How does a small helical protein bind a surface where lysines and arginines surround exposed aromatic rings and backbone groups? It has to accommodate charge, cover nonpolar surface and satisfy hydrogen bonds all at once. That is the problem posed by this site on an Inovirus Gp2 family protein from Erythrobacteraceae. Every structure and outcome here is a computer prediction, untested by experiment.

The target: MTLTQVKKLANAADKAIAVGRPLNRHICVHWEAAGLSDREAMAATTAFLKYLREWLRGQTAYLWTRENGGGKGSHVHILAHIPDAKRMSGALSRRWVQRCTIRTYRAGAIFSRKIAGAGQPDGALYAQNLSKVLAYVLKGARPEAAASLGIAQEHGGEVIGKRCGTSRNIAV

The starting minibinder, 74 residues long and our first lead: DNDFDEEFEFAQFLFENMGEDDDEDYIDNLREFAEYIMRRFRRRGGPSRRSERQVEAILRILEIMIAEAERRQQ

Computed backbone of the complex, before any changes:
Amino acid sequence: MTLTQVKKLANAADKAIAVGRPLNRHICVHWEAAGLSDREAMAATTAFLKYLREWLRGQTAYLWTRENGGGKGSHVHILAHIPDAKRMSGALSRRWVQRCTIRTYRAGAIFSRKIAGAGQPDGALYAQNLSKVLAYVLKGARPEAAASLGIAQEHGGEVIGKRCGTSRNIAV
Amino acid sequence: DNDFDEEFEFAQFLFENMGEDDDEDYIDNLREFAEYIMRRFRRRGGPSRRSERQVEAILRILEIMIAEAERRQQ
């Protein structure tokens, strides 16, 4: 992932605050753990994001980044805004993974957690938590040392398809 | 021989970011992560000492987090 892409994702997280949809959920879908190759993972990621948008009737904002490293293999990190009136249950998210993969769900294929403090997005607690999760998901997407670029300055392994993106309402 | 570096980094990240606001599914998510770690560890050809230590550390972190989360939900 290029420096320009990293900056765009960080700016998108700030824009999510500005449009009243602070990112409050961190979702990781481990496509390899679910039985998919990276060739299948972009379409699966697109489908997962579609289920998320439809469930929330477009009342969301998100950013995502993909990796395909030697350790975890193909996976996606999604930071999303889920309105307070909604809760993404484990049953719902696991069902989406099954639909995205057309496979039996495998334990550990999805992990999600709160990003605490989003109820006061100008507060120090949220700023700290957002900074930590951004550092984590963007650090894993940073280029490896310049000597090992597999594609166009991107690292975290080679991914087939788009490496990162945002919902349109926080695009910068 | 760094097969679990990313998983250990994630477990550390989760541990450092434990909060009071975790939802009811959080414990199930941690348990599934532990199941994934064990499933992946069993699928490797013969364990190395490094990967065995990494798995032990990850599972210990997850156990502590599960115990803390269970205490908070009582």

Problem. What follows from Glu6→Asn + Arg40→Tyr, in the binder's first and second helices?

Solution. Computed binding goes down sharply. In the lead, Glu6 rests against target Lys72 and hydrogen-bonds to its backbone, while Arg40 grazes target Gly71. The variant cannot be placed reliably, so there are no new contacts to explain the loss.

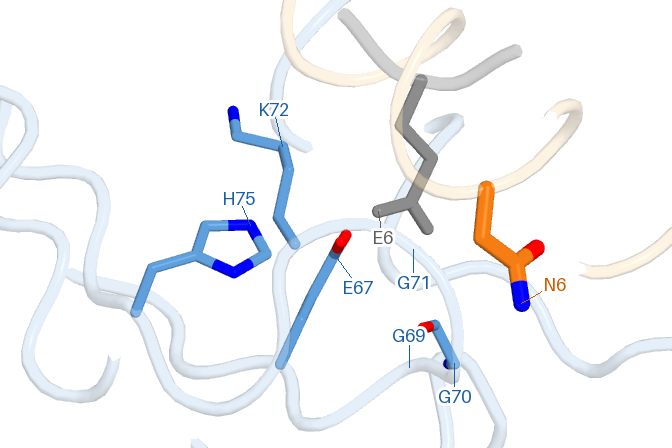
Glu6→Asn, overlaid on the earlier pose near target Gly71 and Lys72, with the old side chain gray, the new one orange and target residues blue. These views use one predicted model apiece and draw its polar contacts as dashes; the text goes by what most predictions agree on, which may be fewer bonds.

Problem. How does Glu32→Ser + Arg39→Val fare in the second helix?

Solution. The pair is predicted to be very harmful. Glu32 forms a salt bridge with target Arg94 and hydrogen bonds with target Tyr105 and the Gly108 backbone; serine only brushes this patch. Valine loses Arg39's hydrogen bond to the backbone of target Ala107. Both replacements probably lack the reach and polar groups needed here.

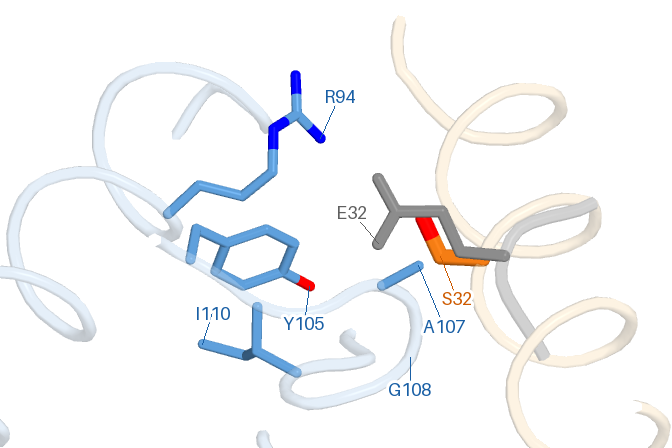
Glu32→Ser beside target Arg94, Tyr105 and Gly108.

Problem. What about Asp25→Ser + Leu30→Tyr, earlier in that helix?

Solution. This is expected to be a much weaker binder. Serine gives up Asp25's hydrogen bond to the backbone of target Gly90, and tyrosine fails to keep Leu30's contact with target Phe111. The binder shifts, and its Leu14 also leaves that ring.

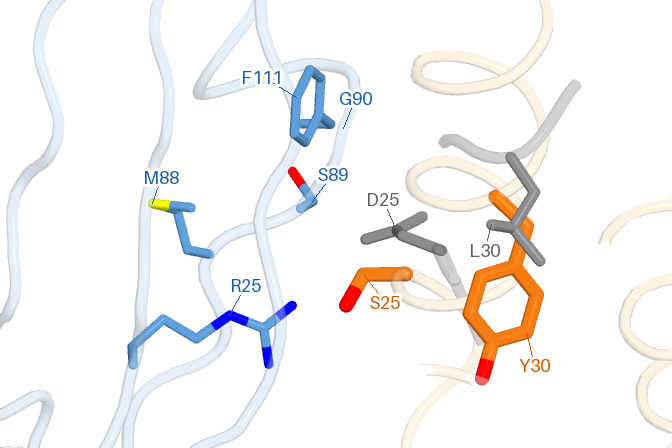
Asp25→Ser + Leu30→Tyr with target Ser89, Gly90 and Phe111.

Problem. What does Gly19→Thr do in the loop between these helices?

Solution. Computed binding goes up. Glycine has no lasting partner, whereas threonine sits against target Ala116. Nearby, binder Asn17 gains a backbone hydrogen bond to target Arg113, and binder Asp21 pairs with target Arg25. The branched side chain may steady the loop as well as add contact. This becomes the current lead.

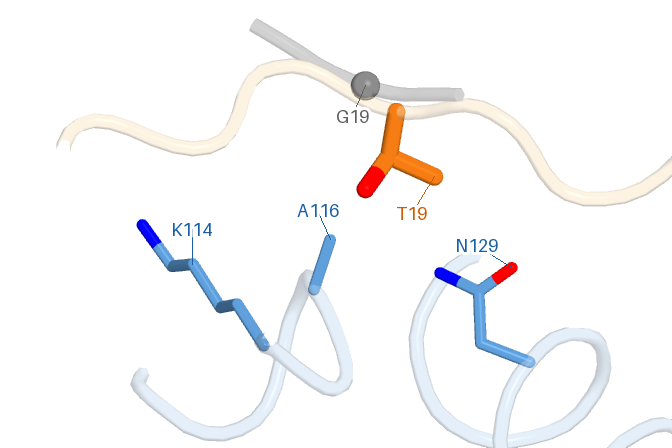
Gly19→Thr near target Lys114, Ala116 and Asn129.

Problem. How does the first helix respond to Glu7→Thr + Phe10→Gly?

Solution. The change is computed to be strongly unfavorable. In the current lead, Glu7 lies against target Lys72, and Phe10 against target Phe111 and Tyr136. No dependable pose emerges afterward. Glycine removes an aromatic ring and tends to loosen helices, a plausible cause, though this round cannot separate the replacements.

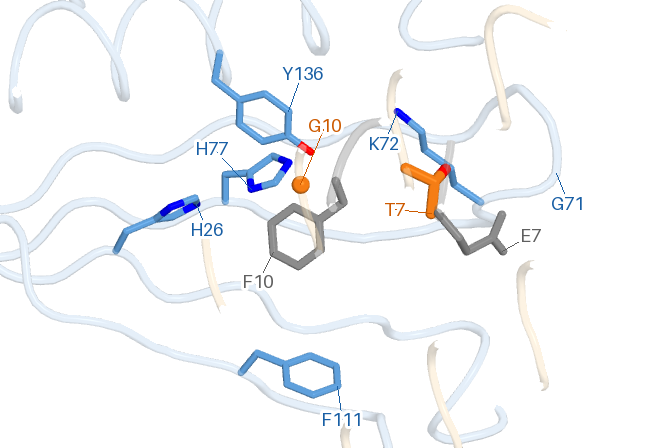
Glu7→Thr + Phe10→Gly with target Lys72, Phe111 and Tyr136.

Problem. What comes of Arg39→Met + Arg40→Ser in the second helix?

Solution. Computed binding falls steeply. Arg39 hydrogen-bonds to the backbone of target Ala107, and Arg40 leans on target Gly71; neither successor holds a contact. Methionine is long, but its side chain cannot donate a hydrogen bond, which may be part of the cost.

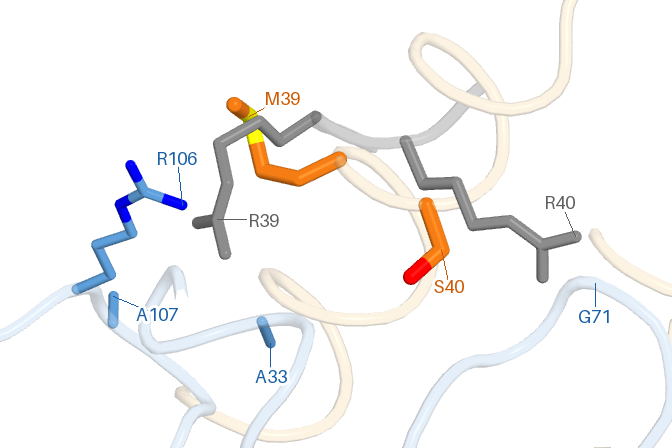
Arg39→Met + Arg40→Ser near target Gly71 and Ala107.

Problem. Where does Asp25→Asn + Leu30→Ala, in the same helix, take the design?

Solution. It is expected to be a far weaker binder. Asparagine loses the hydrogen bond to target Gly90, and alanine no longer reaches target Phe111. As in the third round, an acid and a leucine disappear together, so either could be responsible.

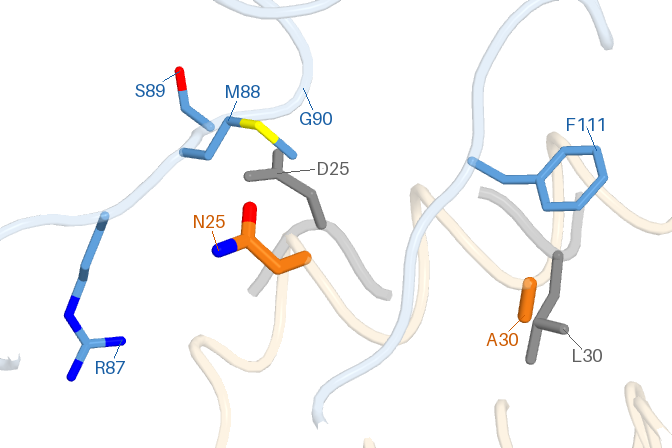
Asp25→Asn + Leu30→Ala with target Ser89, Gly90 and Phe111.

Problem. What is the effect of Glu6→Leu + Asp23→Gln, in the first helix and the connecting loop?

Solution. It is predicted to be harmful. The binder moves, and Leu6 meets target Tyr136, Lys139 and Ala152 instead of the loop around target Lys72. Glutamine forfeits Asp23's salt bridges with target Arg25 and Arg87, while binder Phe10 leaves target Phe111. The new nonpolar contacts apparently do not repay these losses.

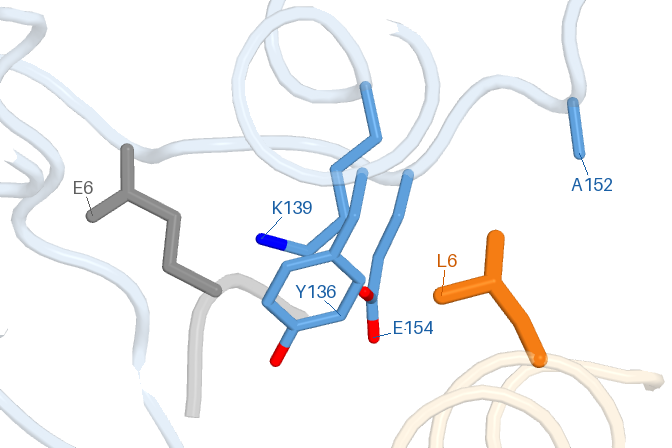
Glu6→Leu near target Tyr136, Lys139 and Ala152, with the old binder overlaid on the new pose.

Problem. How does Asp25→Glu + Asn29→Ser play out in the second helix?

Solution. The pair is computed to be favorable. Glu25 keeps the hydrogen bond to target Gly90 and adds a salt bridge with target Arg94. Ser29 drops asparagine's hydrogen bond to that arginine but still engages target Phe111 and the Ser112 backbone. The longer acid may suit the arginine better, although neither replacement is tested alone. Both enter the current lead.

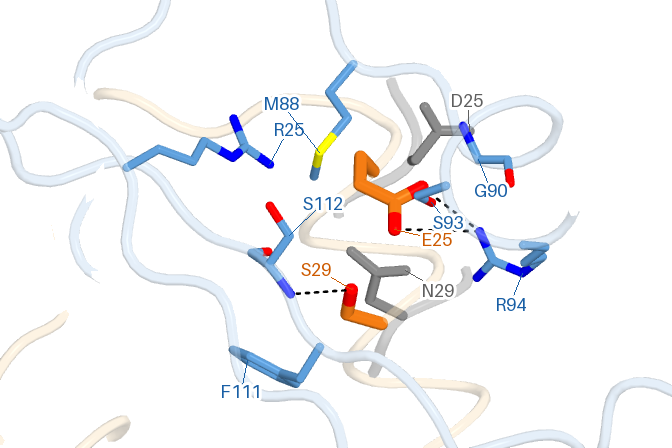
Asp25→Glu + Asn29→Ser among target Gly90, Arg94, Phe111 and Ser112.

Problem. What happens with Leu14→Trp + Asp23→Trp, in the first helix and the loop?

Solution. Computed binding goes down a long way. Leu14 nestles against target Phe111 and Arg113, and Asp23 pairs with target Arg25. With the tryptophans, the binder finds no trustworthy placement. Crowding and the lost charge are both reasonable suspects.

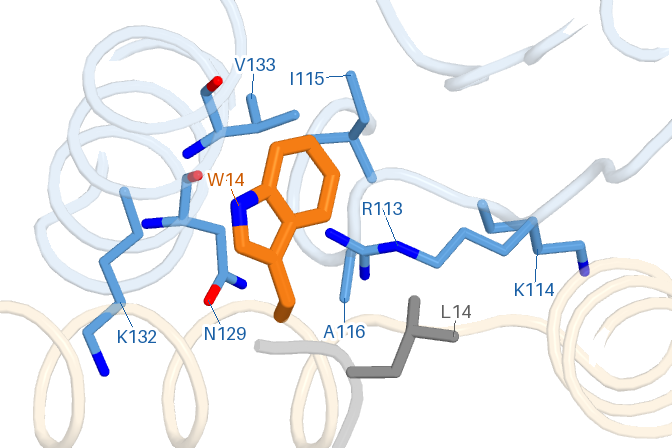
Leu14→Trp, overlaid on the earlier pose near target Arg113, Lys132 and Val133.

Problem. And Phe13→Gln + Glu25→Phe, in the first and second helices?

Solution. Together they are predicted to be very harmful. Gln13 keeps contact with target Tyr136 and hydrogen-bonds to the backbone of target Lys132, but leaves target Val133. Phe25 spreads across target Met88, Ile110 and their neighbors, surrendering glutamate's salt bridge and hydrogen bond. Broader contact seems a poor substitute for matched chemistry.

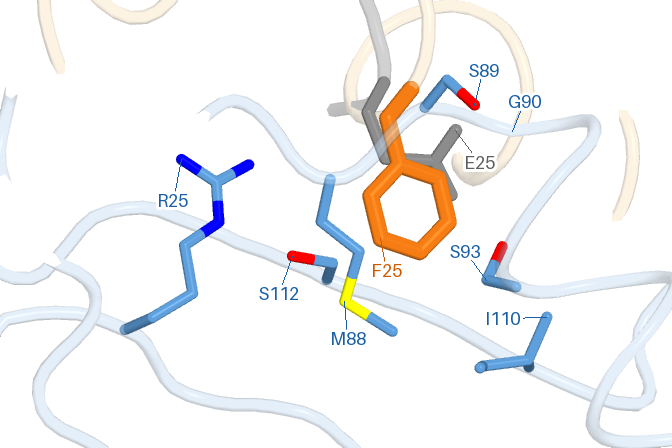
Glu25→Phe beside target Met88, Gly90, Ile110 and Ser112.

Problem. What should we expect of Glu9→Val + Tyr26→Trp, again in both helices?

Solution. The variant is expected to be a weaker binder. Glu9 lies along target Tyr136 and Lys139, close to the like-charged target Glu154; valine removes that charge but hardly reaches the surface. Trp26 keeps tyrosine's partners, target Phe111 and Arg113, while binder Asp21 loses its salt bridge with target Lys114. The contacts do not single out a cause.

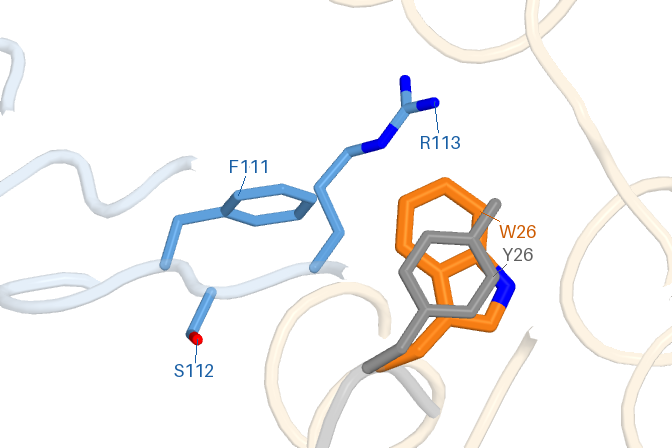
Tyr26→Trp with target Phe111, Ser112 and Arg113.

Problem. What does Asp3→Ala + Glu6→Gly do near the binder's amino terminus?

Solution. It is predicted to be helpful. Ala3, like the aspartate, only skims the target. Gly6 trades glutamate's contacts with target Lys72 for a backbone-to-backbone hydrogen bond with target Gly70, and binder Arg40 gains a hydrogen bond to the backbone of target Gly71. Glycine may let the chains approach closely, though Ala3 could contribute. The current lead takes both replacements.

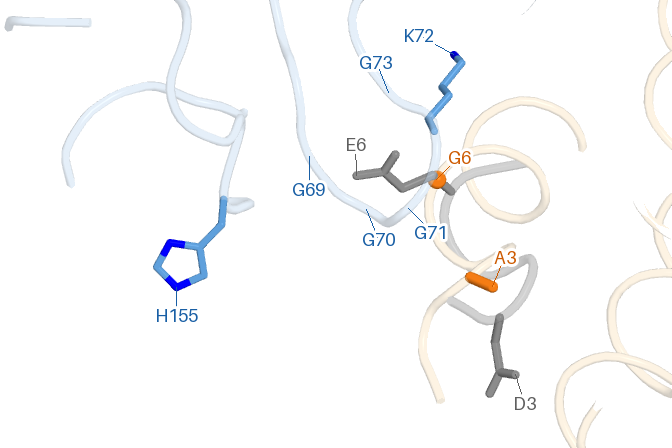
Asp3→Ala + Glu6→Gly beside target Gly70, Gly71 and Lys72.

Problem. How does Glu9→Asp fare in the first helix?

Solution. Computed binding stays about level. The shorter acid withdraws from target Lys139 and Glu154 and only brushes target Tyr136. Lost packing and relieved repulsion may cancel. The current lead keeps Glu9.

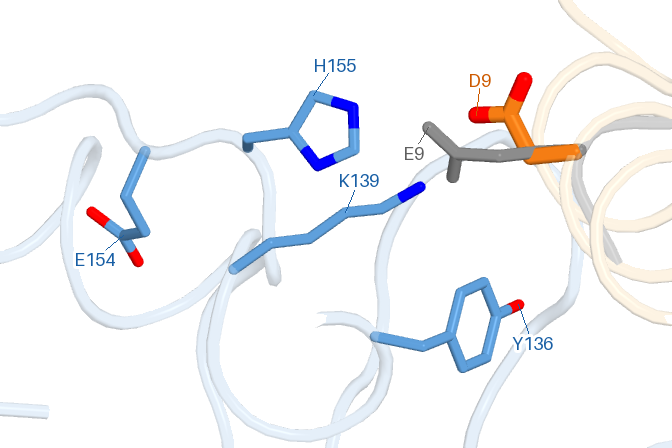
Glu9→Asp near target Tyr136, Lys139 and Glu154.

Problem. What results from Asn2→His + Glu7→Leu, in the opening loop and first helix?

Solution. The pair is predicted to be harmless, with no clear gain. Binder position 2 still grazes target Gly70 and Gly71, and leucine rests on target Lys72 as glutamate does, suggesting that this contact needs no charge. Binder Leu30 slips off target Phe111 at no evident cost. Neither replacement is kept.

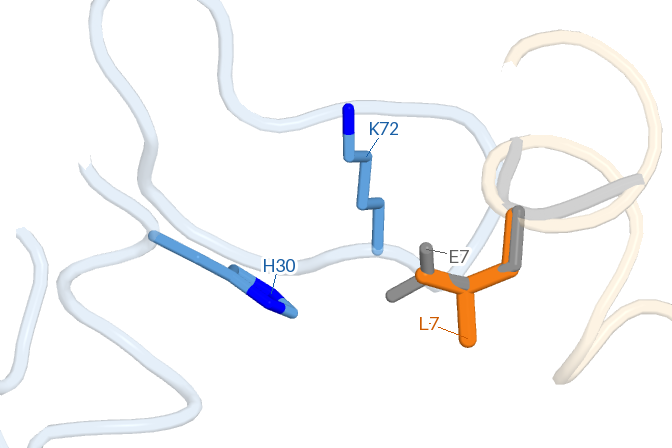
Glu7→Leu with target His30 and Lys72.

The best design therefore comes from the thirteenth round and carries Asp3→Ala + Glu6→Gly + Gly19→Thr + Asp25→Glu + Asn29→Ser. It is expected to be a much stronger binder than the start, and its interface is modelled with confidence.

Its sequence: DNAFDGEFEFAQFLFENMTEDDDEEYIDSLREFAEYIMRRFRRRGGPSRRSERQVEAILRILEIMIAEAERRQQ

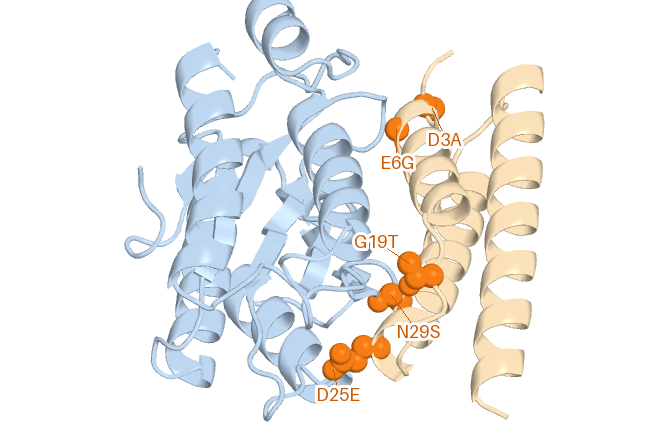
The whole final complex, with the target pale blue, the binder pale orange and side chains that differ from the start as orange spheres.

What, then, does this target want? The predictions favor a nonpolar center, with binder Phe10, Leu14, Tyr26 and Leu30 around target Phe111, and binder Phe10 and Phe13 on target Tyr136. Around it they favor acids facing bases: binder Asp21, Asp23 and Glu32 meet target Lys114, Arg25 and Arg94, respectively. Binder Glu25 is favored together with Ser29, although its salt bridge is not among the final model's steady contacts.

The target's backbone offers hydrogen bonds to binder Ser29, Glu32, Arg39 and Arg40, and to Gly6, which is favored alongside Ala3. Threonine suits binder position 19, while positions 2, 7 and 9 show some latitude. With the caution that every loss comes from paired replacements, the predictions argue against stripping the binder's central phenylalanines, resizing its interface leucines, neutralizing its acids at 23, 25 and 32, or giving up its arginines at 39 and 40.